User: The target is a DUF4351 domain-containing protein from Ectothiorhodospira.

Target sequence: MLAERIKKWPERWRQEGLEQGLEQGTRRMLARLIVKKYGAIPTWAQTRLDQAGLEQLETWADAILEAETLEALVSEAPRH

Starting binder: SPPSPEEEARAARDRREALRLARRRRELIARVDAALDRAEREGEDVRDEIRELLREIRAIIRRVRAIMRRNQ

Folding the sequences together gives this model.
């Protein structure tokens, strides 16, 4: 039991919701920023938000203060 | 081979640090929410405050990812 849990440390991080919690928090924060800046979230943008992973969401959060339009914001791709 | 007690202790410390960082990030996101609420209610210009909060939030993500990488 204990050794099996130790062997799965990286999976336990994901199982305990660490990455999901970071992702959901960023998604919610970004949605609020989008509504404040652009008014509403159209269906096409909501779909993109729901499907985006953490890296993509953080890229958009970095860009939102400067992006003139929602379309320009969502065109920003994750960087490595 | 099974992890040594020392490896187990390091992984436990790393897990605790990552969880602490995640809690801190949630607090920062709550501050973004509060700043947006103030801007709506009072017309306050919160752009610089939001920019700094977003920078701090991003820094935490980088640190959590580094922790996750060294525990793979």

All structures and binding effects here are computed predictions, not measurements.

Would asparagine in place of binder Leu36, with isoleucine in place of Arg51, likely compromise the binder's hold?

Reply: Yes, likely severely. Leu36 nestles against target Arg32, Leu33 and Lys36, whereas polar asparagine only grazes the last two. Ile51 still meets target Leu65 but loses the salt bridge to Glu66. Either loss could matter, and the starting design remains the parent.

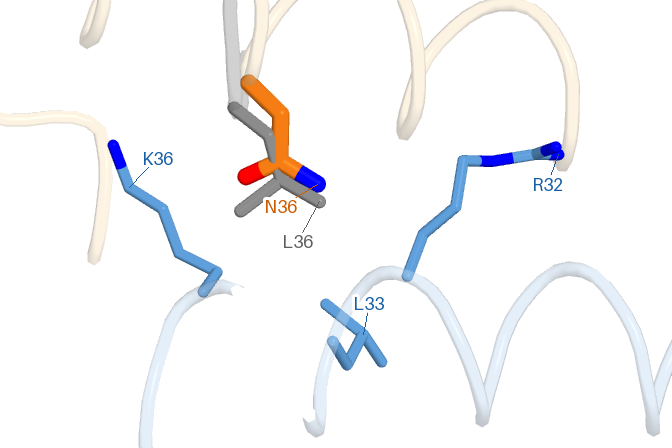
Asparagine (orange) replaces binder Leu36 (gray) beside target Arg32, Leu33 and Lys36 (blue). Dashes in these pictures mark polar contacts in a single prediction; the text counts only contacts that most of the models share.

User: Does the mutant with isoleucine in place of Leu36 and phenylalanine in place of Leu54 bind more tightly than the parent?

Reply: No, it is predicted to bind far less tightly. Ile36 loses target Arg32, Phe54 trades target Leu65 for Ala61, and distant salt bridges disappear. Both edits stay hydrophobic, which suggests that shape matters too.

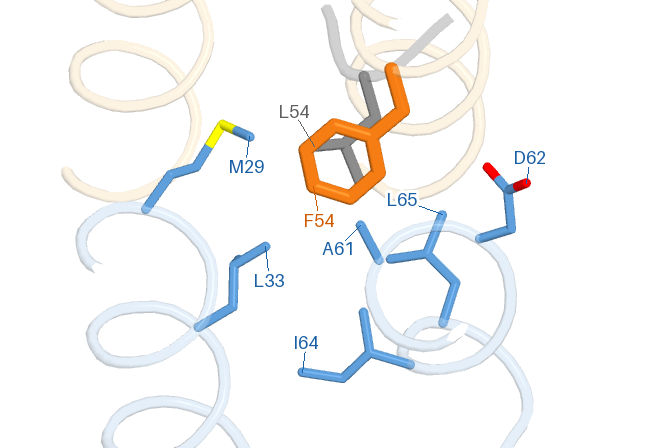
Phenylalanine replaces binder Leu54 near target Met29, Leu33, Ala61 and Leu65.

User: In what direction, if any, would tryptophan in place of Ala39 and isoleucine in place of Arg51 move binding?

Reply: Sharply downward, in the prediction. Tryptophan only skims target Lys36, as alanine does. Ile51 again gives up target Glu66, while binder Arg15 loses its bridge to target Glu16 and binder Ala18 leaves target Trp13.

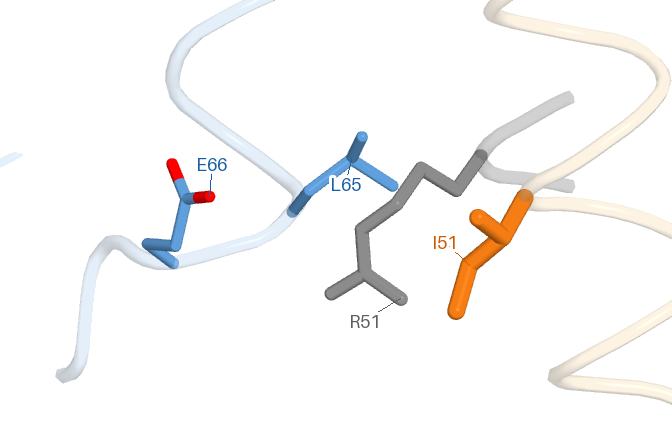
Isoleucine replaces binder Arg51 near target Leu65 and Glu66.

User: Would methionine in place of Arg15 and leucine in place of Arg58 likely compromise the hold?

Reply: Unlikely; it would probably tighten, and this mutant becomes the parent. Met15 has no lasting contact, giving up target Trp13 and Glu16 but removing a positive charge near target Arg12. Leu58 exchanges a salt bridge to target Asp62 for packing across Glu58, Ala61 and Asp62. Less repulsion, broader packing or both may explain the gain.

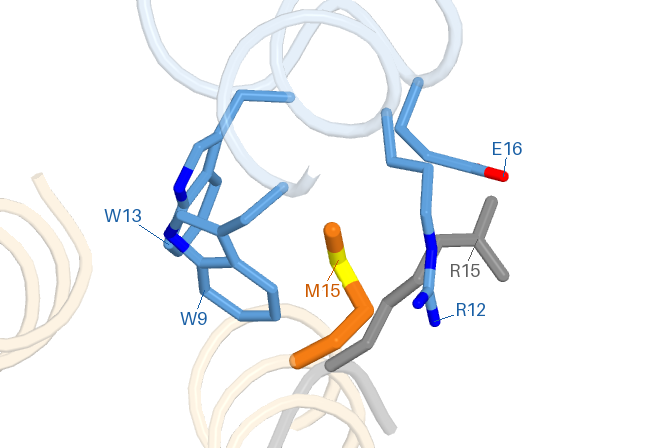
Methionine replaces binder Arg15 near target Arg12, Trp13 and Glu16.

User: With lysine in place of both Leu36 and Arg47, is binding tighter than the parent's?

Reply: No, it is predicted to be far weaker, with no reliable placement of the binder. Lysine at 36 might be repelled by target Arg32 and Lys36, but no dependable contacts confirm this.

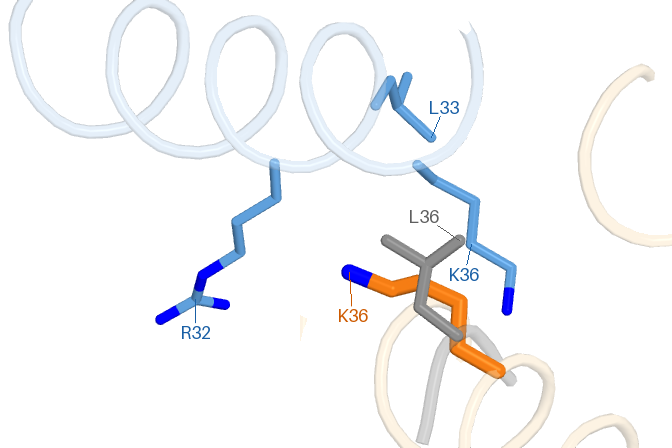
Lysine replaces binder Leu36, shown with target Arg32, Leu33 and Lys36.

User: Which way, if any, would aspartate in place of Ile57 and glycine in place of Arg62 move binding?

Reply: Downward, by prediction. Both positions make only faint contact before and after, which explains little, though binder Arg25 loses its hydrogen bond to the backbone of target Gly21. Aspartate and glycine may destabilize the binder's second helix.

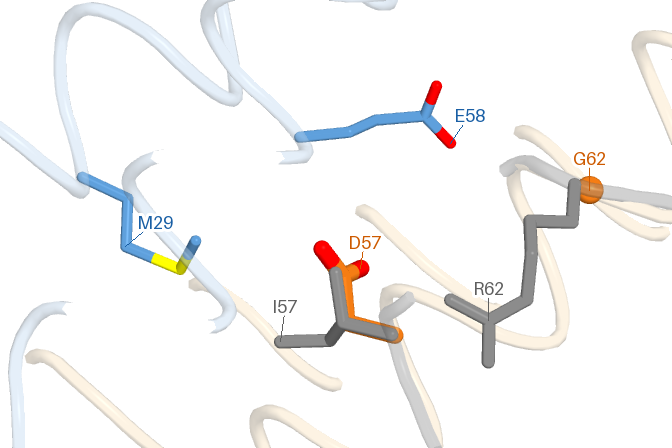
Aspartate and glycine replace binder Ile57 and Arg62 near target Met29 and Glu58.

User: Would lysine in place of Ile57 and isoleucine in place of Leu58 likely loosen the hold?

Reply: Yes, probably greatly. Lys57 reaches target Met29 and pairs with Glu58, but Ile58 retains only target Asp62. The binder shifts, and its Arg25 and Arg47 lose hydrogen bonds to the target backbone. New salt bridges apparently cannot compensate.

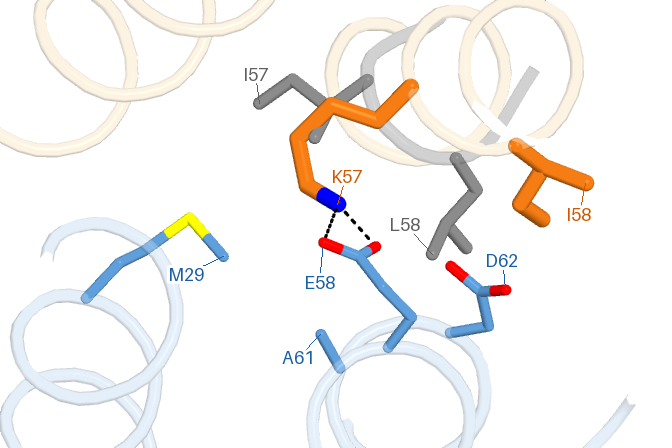
Lysine and isoleucine replace binder Ile57 and Leu58 near target Met29, Glu58, Ala61 and Asp62.

User: Does the mutant with valine in place of Arg47 and lysine in place of Arg51 bind more tightly?

Reply: No, less tightly, as modelled. Both arginines touch target Leu65 and form salt bridges with Glu66. Val47 has no lasting contact, and Lys51 keeps only target Leu65, suggesting that positive charge alone cannot replace arginine's reach.

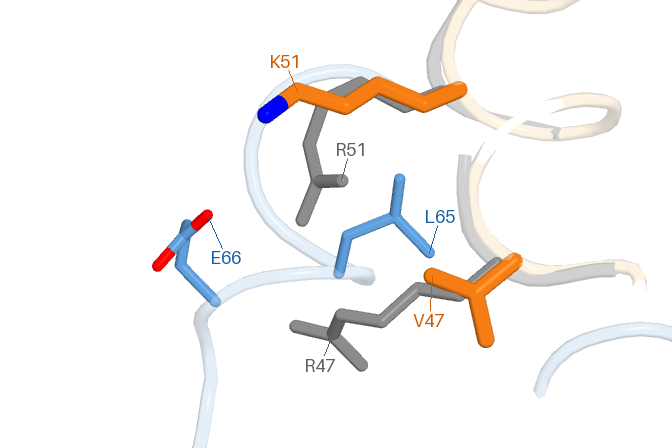
Valine and lysine replace binder Arg47 and Arg51 near target Leu65 and Glu66.

User: Where, if anywhere, would isoleucine in place of Leu19 and alanine in place of Leu54 move binding?

Reply: Far downward, in a prediction that settles on no clear arrangement. In the parent, Leu19 makes no consistent contact, while Leu54 sits among target Met29, Leu33 and Leu65. Emptying that hydrophobic patch is the likelier cause, though it is not tested alone.

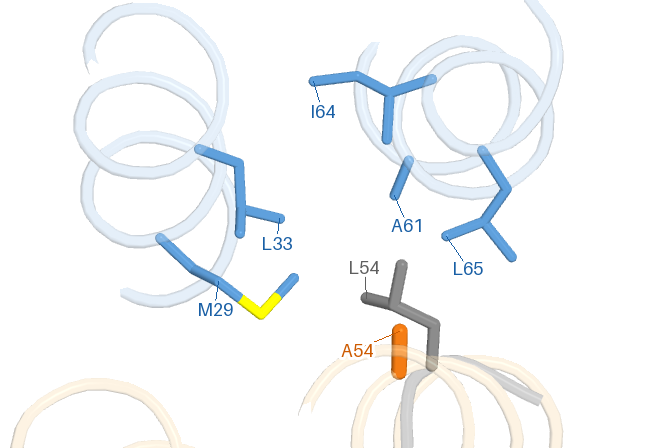
Alanine replaces binder Leu54, shown with target Met29, Leu33 and Leu65.

User: Would valine in place of Ala18 and tyrosine in place of Leu36 likely compromise the hold?

Reply: Yes, likely by a wide margin. Val18 draws closer to target Leu18, but Tyr36 loses target Arg32, and binder Ile29 leaves target Met29. Tyrosine may fit this site less well than leucine.

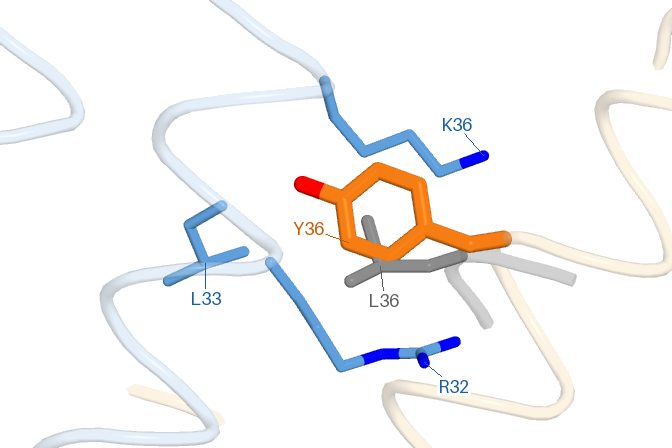
Tyrosine replaces binder Leu36 near target Arg32, Leu33 and Lys36.

User: With valine in place of Ile29 and leucine in place of Met68, is binding tighter?

Reply: No, it is predicted to be about as tight, so the parent stays. Val29 keeps target Met29 but loses Gly25, while Leu68 keeps target Glu19 and adds Gln15. These conservative edits may be tolerated or may offset each other.

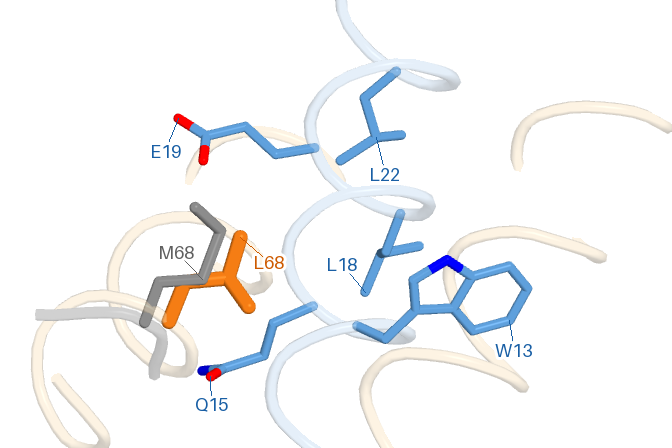
Leucine replaces binder Met68 near target Gln15, Leu18 and Glu19.

User: In what direction, if any, would isoleucine in place of Ala18 and asparagine in place of Ile67 move binding?

Reply: Steeply downward, as computed. Yet Ile18 rests more fully on target Leu18, and Asn67 adds a hydrogen bond to target Arg14. Binder Arg25 loses target Gly21, but the contacts do not explain so large a drop.

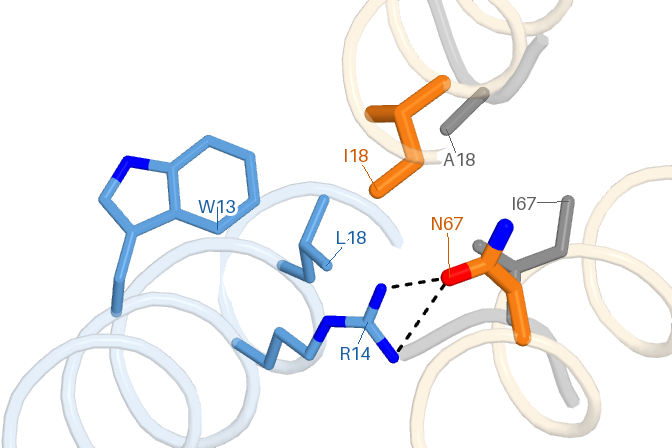
Isoleucine and asparagine replace binder Ala18 and Ile67 near target Trp13, Arg14 and Leu18, with the old binder overlaid on the new pose.

User: Would proline in place of Glu40 and methionine in place of Arg65 likely weaken the hold?

Reply: Unlikely; it would probably strengthen, making this mutant the parent. Met65 gives up salt bridges to target Glu55 and Glu58, keeps target Leu54 and gains Glu19. Pro40, like glutamate, only brushes target Lys36. Proline may stiffen the loop, or methionine may pack better.

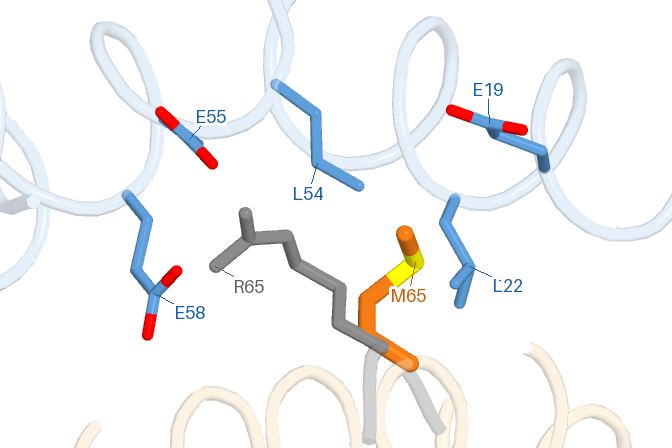
Methionine replaces binder Arg65 near target Glu19, Leu54, Glu55 and Glu58.

User: Does the mutant with leucine in place of Ala11 and glutamate in place of Arg47 bind more tightly than this parent?

Reply: No, weaker binding is expected. Leu11 loses target Trp9. Glu47 removes a like charge near target Lys37 but forfeits packing and a backbone hydrogen bond with target Leu65, which may matter more.

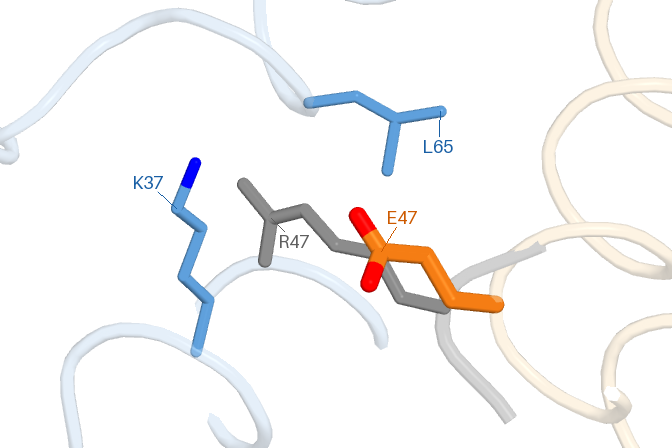
Glutamate replaces binder Arg47 near target Lys37 and Leu65.

User: Which way, if any, would tyrosine in place of Arg47 and valine in place of Arg51 move binding?

Reply: Strongly downward, by prediction. Tyr47 loses the hydrogen bond to target Leu65 and hardly reaches it, while Val51 loses the bridge to target Glu66. The binder shifts, suggesting that these arginines help position it.

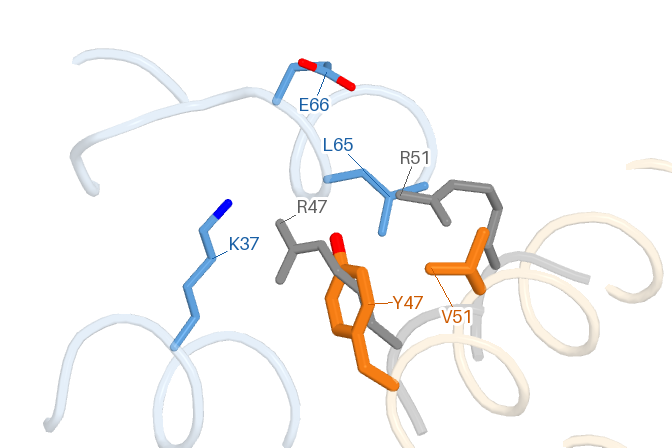
Tyrosine and valine replace binder Arg47 and Arg51 near target Lys37, Leu65 and Glu66.

User: Would glutamate in place of both Asp33 and Gln72 likely compromise the hold?

Reply: Yes, it likely would. Glu33 preserves the packing and salt bridge with target Arg32, and position 72 has no stable contact either way, so the cause is unclear.

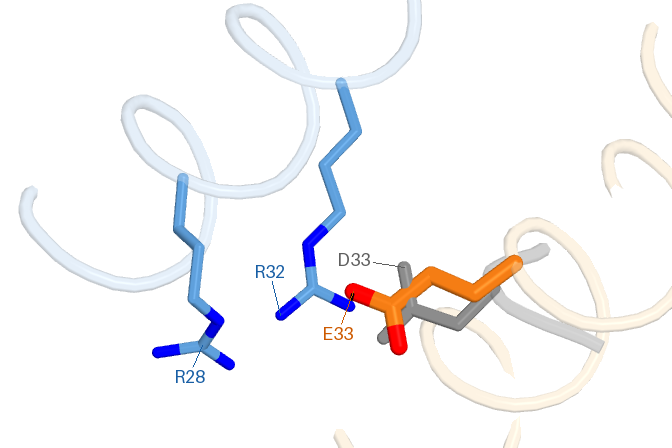
Glutamate replaces binder Asp33 near target Arg28 and Arg32.

User: With valine in place of Glu8 and glutamate in place of Met68, is binding tighter?

Reply: No, it is predicted to be much weaker, and the binder's placement becomes uncertain. In the parent, Glu8 touches target Ile6, and Met68 lies against target Trp13, Leu18 and Glu19. A negative charge plausibly suits neither those hydrophobic residues nor Glu19.

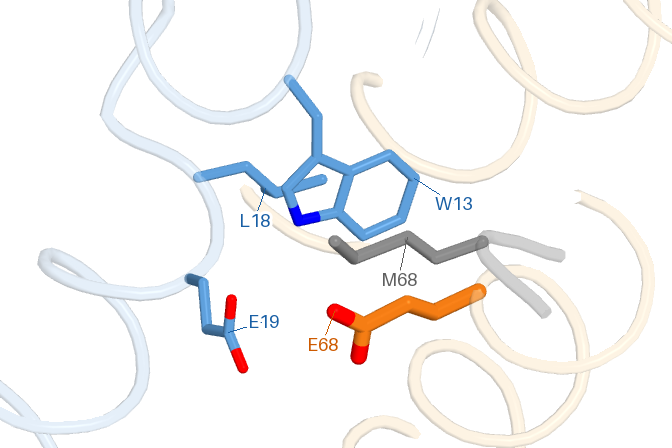
Glutamate replaces binder Met68, shown with target Trp13, Leu18 and Glu19.

User: Which design comes out best, and what does this target want?

Reply: The best predicted binder carries Met15, Pro40, Leu58 and Met65: SPPSPEEEARAARDMREALRLARRRRELIARVDAALDRAPREGEDVRDEIRELLREILAIIRRVMAIMRRNQ

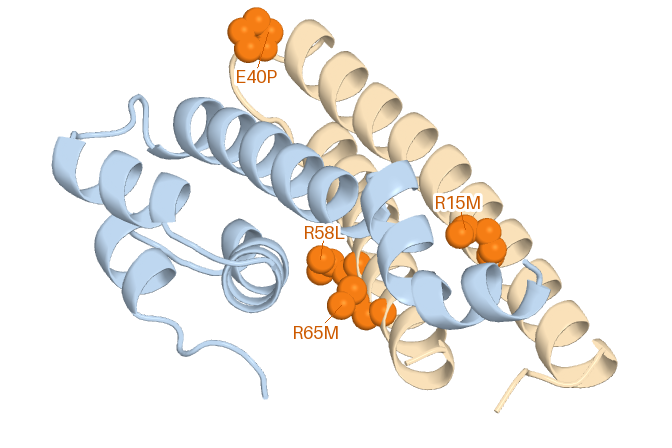
The final complex shows the target in pale blue and the binder in pale orange, with side chains changed from the start as orange spheres.

The predictions favor leucine at binder positions 36 and 54, together covering target Met29, Arg32, Leu33, Lys36 and Leu65. Around them, binder Arg25 hydrogen-bonds to target Leu22 and Thr26, and binder Asp33 and Asp37 pair with target Arg32. Arginine is favored at binder positions 47 and 51, reaching the backbone of target Leu65 and the charge of Glu66.

Elsewhere, the predictions favor hydrophobic side chains over arginine at binder positions 15, 58 and 65, although paired edits prevent individual credit. In the final model, binder Met15 and Met68 both meet target Trp13. The changes to avoid, each seen only alongside another edit, are replacing Leu36 or Leu54, removing Arg47 or Arg51, and putting a charge at binder position 57 or an acid at 68.